The starting design was a nanobody that sat against an ArsR family transcriptional regulator from Herpetosiphonaceae, gripping it with its CDR2 and CDR3 loops. All the structures and binding outcomes described here were computed, not measured.

Target sequence: MTGIIELIAQTTGCCAPASAGLNETEAEAISADFQVFAHPVRVQLLTLLTNSTDDVCVCDLEAAVAVKQPTVSYHLKLLREAGLVSCERRGPWAYYRVERERLASLKARINRHLDTWNR

Starting nanobody: QVQLVESGGGLVQAGGSLRLSCTASGRTFSSLAFAWFRQAPGKERDRVSAIGRRGRFTWYHDSVKGRFTISRDNAKNTVYLQMNSLKPEDTAVYYCAAAKILYKLFIGEPDYWGQGTQVTVSS

Modelled complex:
């Protein structure tokens, strides 16, 4: 049984105030969690990084997806800012890895929220 | 068009080794990423291992990690799967697959498939 979020803040609705369900801040937070995955390039990058035996050079990531380098770098930056990947410089090349505990936490938050949709 | 031809399959006793080869026709070998898949009777085809077009990205299914090694030789237009410490559950038809975009090998949508080579591991 998922928790019921009760909102007492002033609301005015046509039929009835929505006093159960996610408040606006919680909806914004879960929306941000979904947005981390909501781009074809980020889906591809996460798939490759989570399936790689070792850290992956940015050049190999660029070769592995159907987009140009500036686009790959931009999406890697977004994933890094979200805490899902980290990078380390080794000589002239940046190497990327997935932060597996952070990814697991994100997936858990998403799954908990999705469970409220079929309760 | 690219054609992939597997070889090196056969019958081997448990604990033994085999090396599979996949030779690609044409001049596009160096632009392709490769994967080995296998399909046992009555089962769905499973991804076994993958290698990026530069040979630095590799991946192994957990059931073969530490026992199998994927490699590529661009001069010979050939990808290898060295299979050590073979078990009866490794018995399957092994398929070479290739794609220009490595990601497609992970979602089961390669650009090219080989015909397959049988590997049988007896106990």
């Amino acid at each position: 049984m998922t928790g019921i979020i009760e909102l007492i803040a002033q609301t005015t609705g046509c039929c009835a105030p929505a006093s159960a369900g996610l408040n606006e801040t919680e909806a914004e937070a879960i929306s941000a969690d979904f947005q981390v995955f909501a781009h074809p390039v980020r889906v591809q990058l996460l798939t490759l990084l989570t399936n790689s035996t070792d850290d992956v050079c940015v050049c190999d990531l660029e070769a592995a997806v159907a987009v140009k380098q500036p686009t790959v770098s931009y999406h890697l930056k977004l994933l890094r800012e979200a805490g899902l990947v980290s990078c380390e410089r080794r000589g002239p090349w940046a190497y990327y890895r997935v932060e597996r505990e952070r990814l697991a936490s994100l997936k858990a938050r998403i799954n908990r929220h999705l469970d409220t949709w079929n309760r | 068009q690219v054609q992939l031809v597997e070889s090196g399959g056969g019958l081997v006793q448990a604990g033994g080794s085999l090396r599979l080869s996949c030779t690609a026709s044409g001049r596009t070998f160096s632009s392709l990423a490769f994967a080995w898949f296998r399909q046992a009777p009555g089962k769905e085809r499973d991804r076994v291992s993958a290698i990026g077009r530069r040979g630095r990205f590799t991946w192994y299914h957990d059931s073969v990690k530490g026992r199998f090694t994927i490699s590529r030789d661009n001069a010979k237009n050939t990808v290898y799967l060295q299979m050590n410490s073979l078990k009866p559950e490794d018995t399957a038809v092994y398929y070479c697959a290739a794609a220009k975009i490595l990601y497609k090998l992970f979602i089961g949508e390669p650009d090219y498939w080989g015909q397959g080579t049988q590997v049988t591991v007896s106990s």

Residues are numbered sequentially along each chain, not by an antibody scheme. In CDR2, Arg53, Arg54 and Arg56 faced the target's helical stretch from Cys59 to Ala63, while Phe57, Thr58 and Trp59 lay around the target's Asn51 and the loop after it. From CDR3, Ile101, Leu102, Tyr103 and Phe106 spread between the target's Gln44 helix and its Ala64 to Ala66 segment. This design served as the current lead at the outset.

The first variant, F57N, replaced a CDR2 ring that packed against the target's Leu48, Ser52 and Val56. Predicted binding was much weaker, and no reliable pose emerged. A small polar amide probably could not cover the leucine and valine as the ring had.

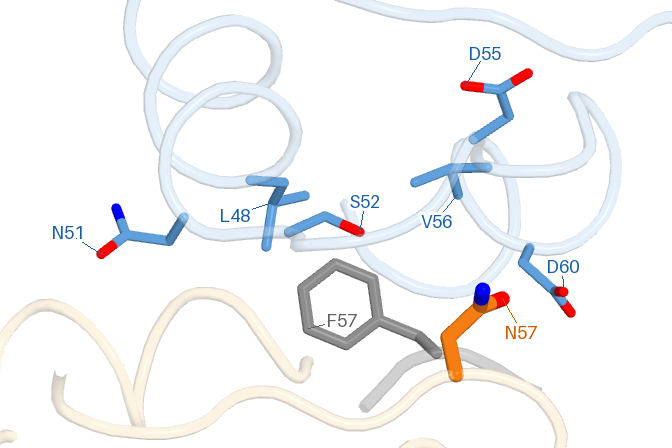
F57N near the target's Leu48, Ser52 and Val56, with the old side chain in gray, the new one in orange and target residues in blue. Only one of the repeated predictions is pictured each time, with dashes for its possible hydrogen bonds; only those that persist from model to model count as bonds in the text.

T58K+I101Y+I107F reached into both loops. Thr58 hydrogen-bonded through its backbone to the target's Thr53, Ile101 rested on the target's Val65 and Ala66, and Ile107 had no consistent contact. The variant badly underperformed in silico. With no trustworthy pose, the loss could not be traced to any one swap.

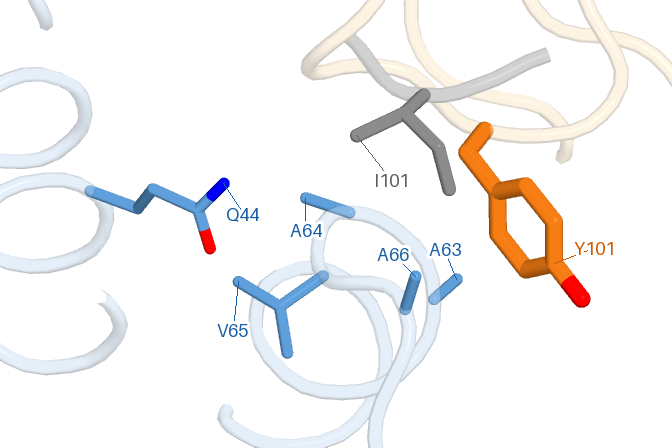
I101Y beside the target's Ala64, Val65 and Ala66.

Next came F57Y+L102I+F106G. Besides Phe57, it altered Leu102, which touched the target's Leu48 and Ala64, and Phe106, which lay across the target's Thr47, Leu48 and Asn51. The predicted effect was strongly negative, leaving the binder without a settled position. All these side chains met the target's Leu48, so the variant may have disrupted a shared hydrophobic cluster.

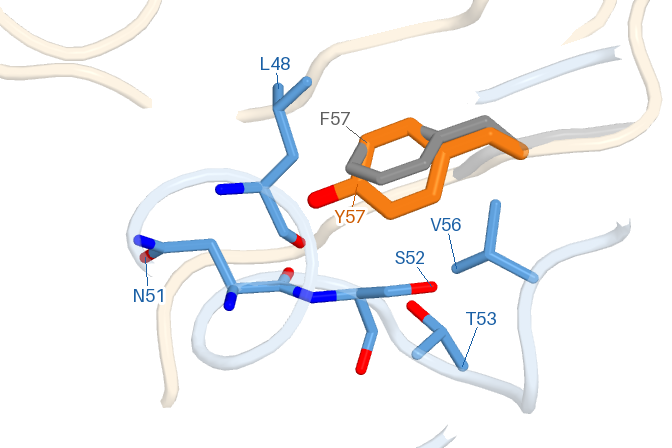
F57Y, overlaid on the earlier pose, near the target's Leu48, Ser52 and Val56.

I101L exchanged the CDR3 isoleucine on the target's Val65 and Ala66 for its isomer. It outperformed the start in silico and became the current lead. Leu101 kept those contacts and added the target's Ala64, while the binder's Tyr103 shifted from the target's Thr47 toward Val65. Leucine branches farther from the backbone, which may have let it fit this nonpolar patch more closely.

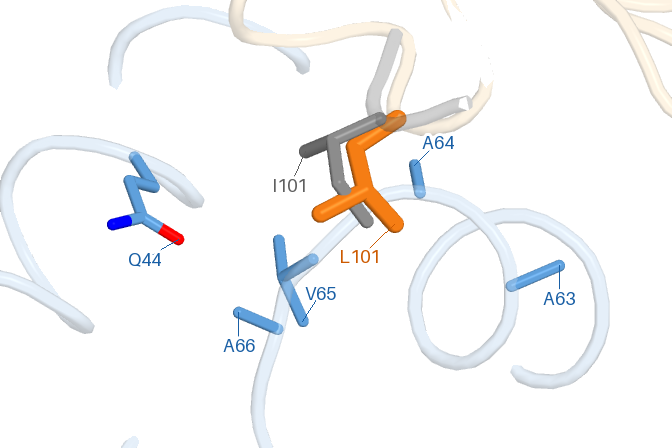
I101L against the target's Ala64, Val65 and Ala66.

W59S removed a CDR2 indole that packed on the target's Asn51 and hydrogen-bonded to it. Predicted binding was much stronger, so the current lead now carried I101L+W59S. Ser59 made only a hydrogen bond to the backbone of that asparagine. Since less contact did better, tryptophan had plausibly been too bulky for this polar spot.

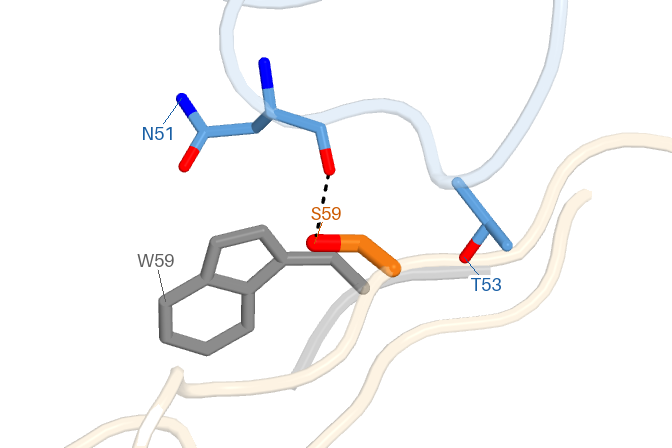
W59S next to the target's Asn51 and Thr53.

In R53L+F57E+F106L, the swaps fell on Arg53, which only grazed the target's Ala63, and on Phe57 and Phe106, the rings flanking the target's Leu48. The combination was predicted to be highly deleterious and gave no dependable pose. Placing a charge against the target's Leu48 and Val56 was a likely cost, though the other swaps could have contributed.

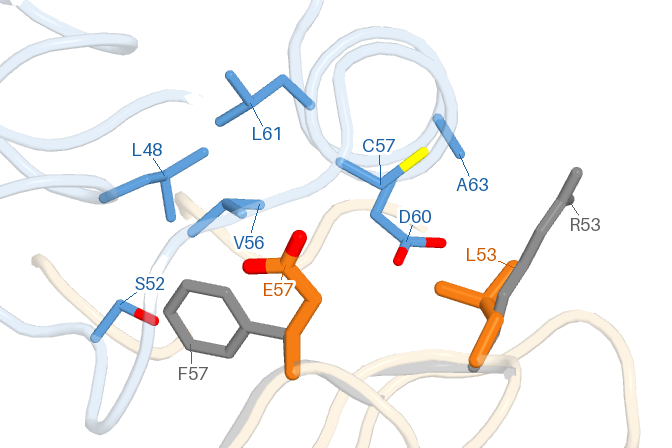
F57E and R53L, overlaid on the earlier pose, with the target's Leu48, Val56, Asp60 and Ala63.

R54K+L101S+F106W changed the arginine that formed a salt bridge with the target's Asp60 and hydrogen-bonded to its Cys59 backbone. It also changed Leu101, on the target's Ala64 to Ala66, and Phe106, on the Leu48 helix. Predicted binding fell sharply, and the binder could not be placed with confidence. Lost nonpolar packing, a crowded ring or altered salt-bridge geometry could each have been responsible.

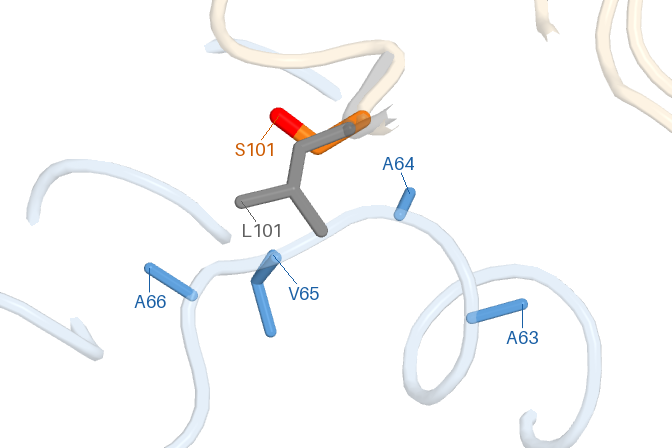
L101S, overlaid on the earlier pose, by the target's Ala64, Val65 and Ala66.

L101F put an aromatic ring where leucine covered the target's Ala64, Val65 and Ala66. The swap was predicted to be neutral, and Leu101 stayed. Phenylalanine touched the same residues, suggesting that the patch had room for a ring but gained nothing from the extra size.

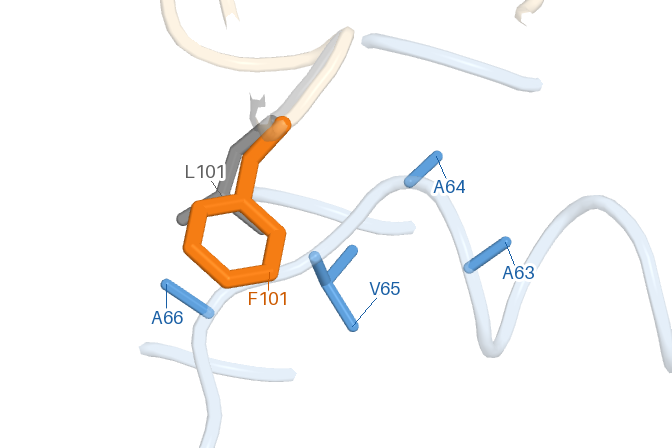
L101F against the target's Ala64, Val65 and Ala66.

L101S, now by itself, put a small polar side chain in place of that same leucine. It was predicted to be very harmful, with no convincing pose. The alanines and valine apparently needed a sizeable nonpolar partner. This swap alone could have accounted for the earlier result with R54K+L101S+F106W.

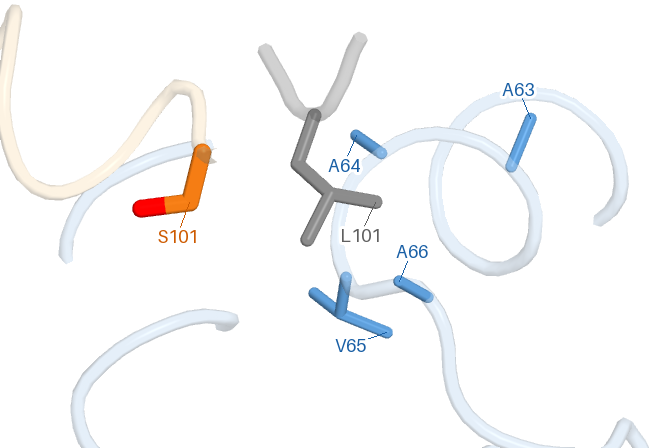
L101S near the target's Ala63 to Ala66.

F57D returned to the CDR2 ring on the target's Leu48, Ser52 and Val56. The variant fell far below the current lead in silico and yielded no reliable pose. Like asparagine, aspartate probably left the hydrophobic surface uncovered, and its charge may also have been unwelcome near the target's Asp60.

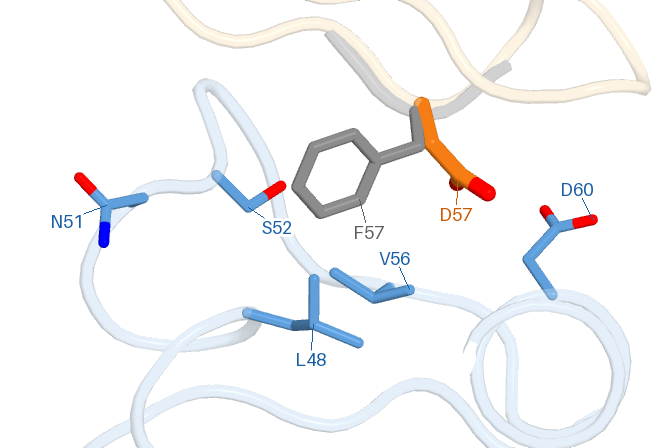
F57D, overlaid on the earlier pose, among the target's Leu48, Val56 and Asp60.

Y103R replaced a CDR3 tyrosine that, in the current lead, packed on the target's Gln44 and Thr47 and made a backbone hydrogen bond with its Ala64. The predicted effect was large and negative. Arg103 kept the backbone bond, hydrogen-bonded to Gln44 and packed on Gln44, Ala64 and Val65. Elsewhere, however, the binder's Leu102 lost its own backbone bond to Ala64, Leu101 lost Val65, and Arg56 stopped packing on Asp60. The ring may have been holding its neighbors in place, a role that a new hydrogen bond did not replace.

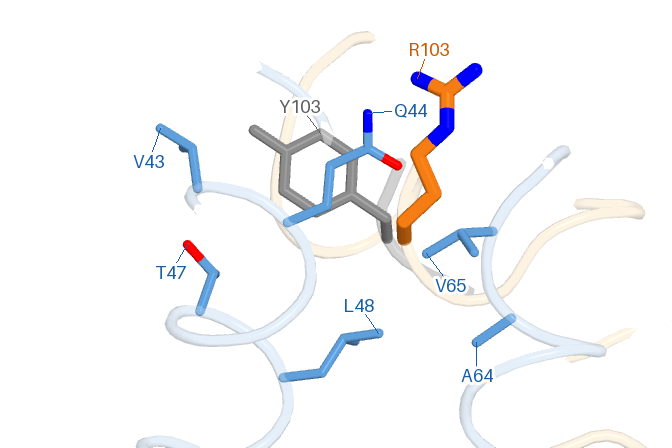
Y103R among the target's Gln44, Thr47, Ala64 and Val65.

S59Q lengthened the CDR2 serine that hydrogen-bonded to the backbone of the target's Asn51. It was predicted to be harmless but no help, so serine was kept. Gln59 packed on the asparagine without that bond. The earlier gain therefore seemed to owe more to removing tryptophan than to anything specific to serine.

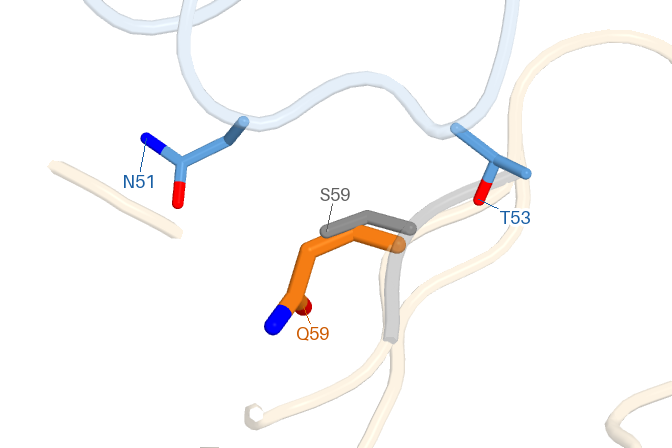
S59Q next to the target's Asn51 and Thr53.

S59F+L102R+Y103L changed that serine along with Leu102, on the target's Leu48 and Ala64, and Tyr103, on its Gln44 and Thr47. Predicted binding was far weaker, and no pose could be trusted. Renewed bulk at the binder's position 59, a buried charge at 102 and a missing ring at 103 were all plausible causes.

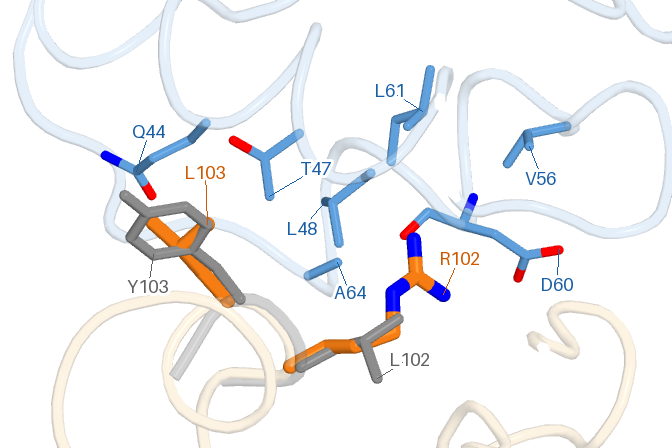
Y103L and L102R, overlaid on the earlier pose, near the target's Gln44, Thr47, Leu48 and Ala64.

T58K+L101Y+I107F acted on Thr58, which hydrogen-bonded to the target's Thr53, on Leu101, which covered its Ala64 to Ala66, and on Ile107, which still lacked a steady partner. The variant was predicted to be beneficial, and it became the current lead with all its swaps. Lys58 kept the backbone bonds to Thr53, and Tyr101 covered the same patch as leucine. Phe107 now packed on the target's Val43, Gln44 and Thr47. The binder's framework Tyr60 also reached Thr53, while Ser59 lost its hydrogen bond.

The added surface under Phe107 was an appealing explanation, but no variant isolated it. These same residues had fared badly in T58K+I101Y+I107F, which differed from this design only in having Trp59 instead of Ser59. Their predicted value evidently depended on that position, perhaps because tryptophan crowded the neighboring residues.

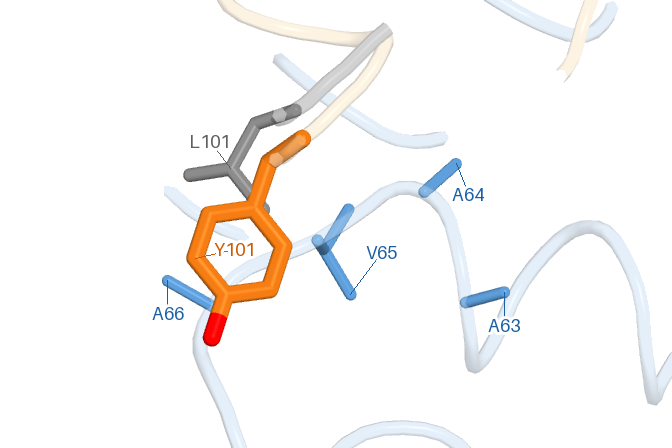
L101Y against the target's Ala64, Val65 and Ala66.

L102Q put an amide in place of the leucine that packed on the target's Leu48 and Ala64 and bonded to the Ala64 backbone. This variant underperformed by a wide margin in silico, without a credible pose. Glutamine is similar in size to leucine, so burying a polar group against nonpolar residues was the likely problem.

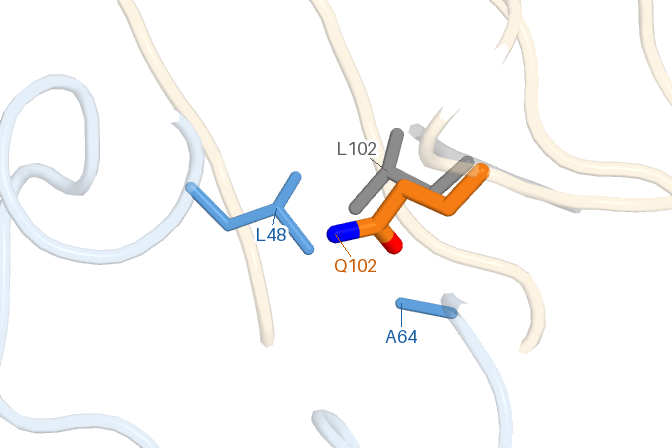
L102Q, overlaid on the earlier pose, by the target's Leu48 and Ala64.

R56K kept the positive charge of a CDR2 arginine that formed a salt bridge with the target's Asp60. Predicted binding was essentially unchanged, and Arg56 was retained. Lys56 only brushed the aspartate, and the binder's Arg54 lost its bond to the target's Cys59, but Arg53 gained packing and a backbone hydrogen bond at the target's Ala63. These flexible side chains seemed able to compensate for one another.

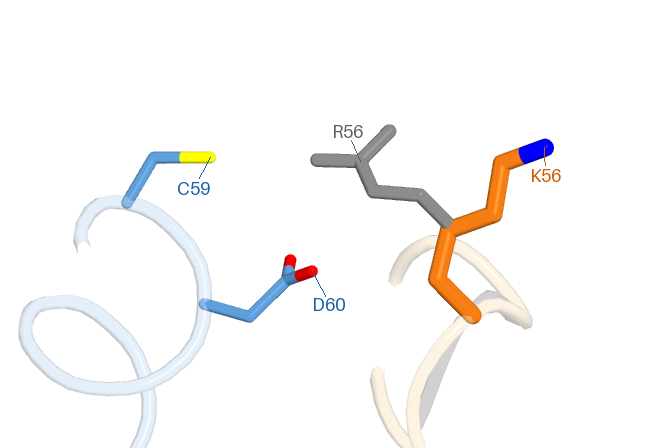
R56K near the target's Cys59 and Asp60.

F106K placed a charged chain where the CDR3 ring lay across the target's Thr47, Leu48 and Asn51. The swap was predicted to be severely deleterious, and no clear pose was found. Lysine probably could not supply the broad nonpolar face that this helix favored.

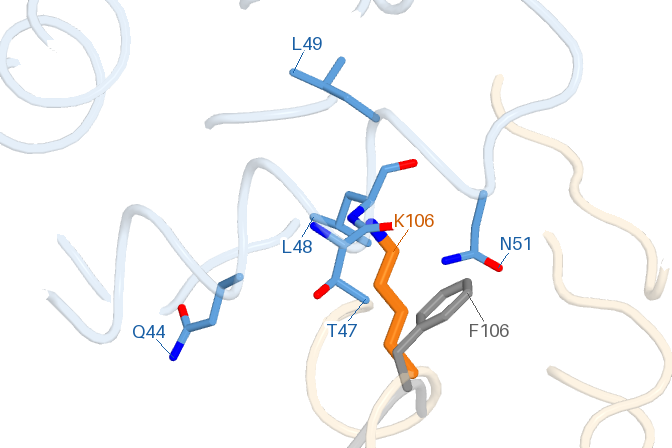
F106K, overlaid on the earlier pose, near the target's Thr47, Leu48 and Asn51.

The best design overall was thus T58K+W59S+I101Y+I107F relative to the start. Its predicted binding was much stronger, and its interface was modelled with confidence, including a hydrogen bond from the framework's Arg47 to the target's Asn51.

Final nanobody: QVQLVESGGGLVQAGGSLRLSCTASGRTFSSLAFAWFRQAPGKERDRVSAIGRRGRFKSYHDSVKGRFTISRDNAKNTVYLQMNSLKPEDTAVYYCAAAKYLYKLFFGEPDYWGQGTQVTVSS

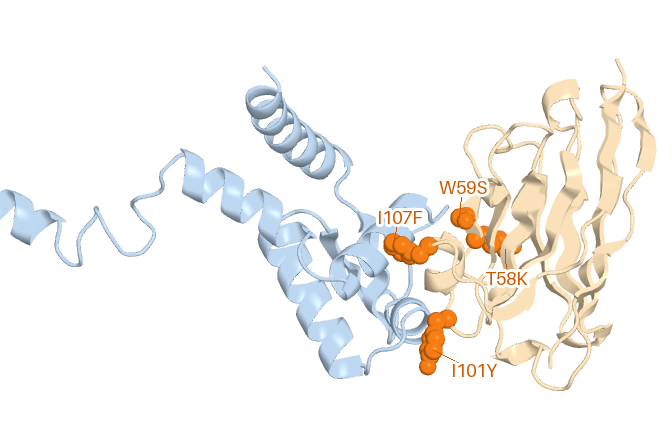
The final complex, with the target in pale blue, the binder in pale orange and the side chains that differ from the start as orange spheres.

Taken together, the predictions favored a hydrophobic core around the target's Leu48, supplied by the binder's Phe57, Leu102 and Phe106. Every polar or charged single swap there was predicted to be very harmful, while gentler replacements were tried only in combinations and remained unresolved. The target's Ala64 to Ala66 patch favored leucine or an aromatic ring at binder position 101, and not serine. Tyrosine was preferred to arginine at 103, and phenylalanine at 107 extended the modelled contact to the target's Val43, though its own contribution was uncertain.

Around that core, the predictions favored a small or flexible polar residue at binder position 59, with tryptophan best avoided. The best design also kept backbone hydrogen bonds from position 58 to the target's Thr53 and from 102 and 103 to its Ala64. Positive charge faced the target's Asp60 from positions 54 and 56, with lysine as acceptable as arginine at 56.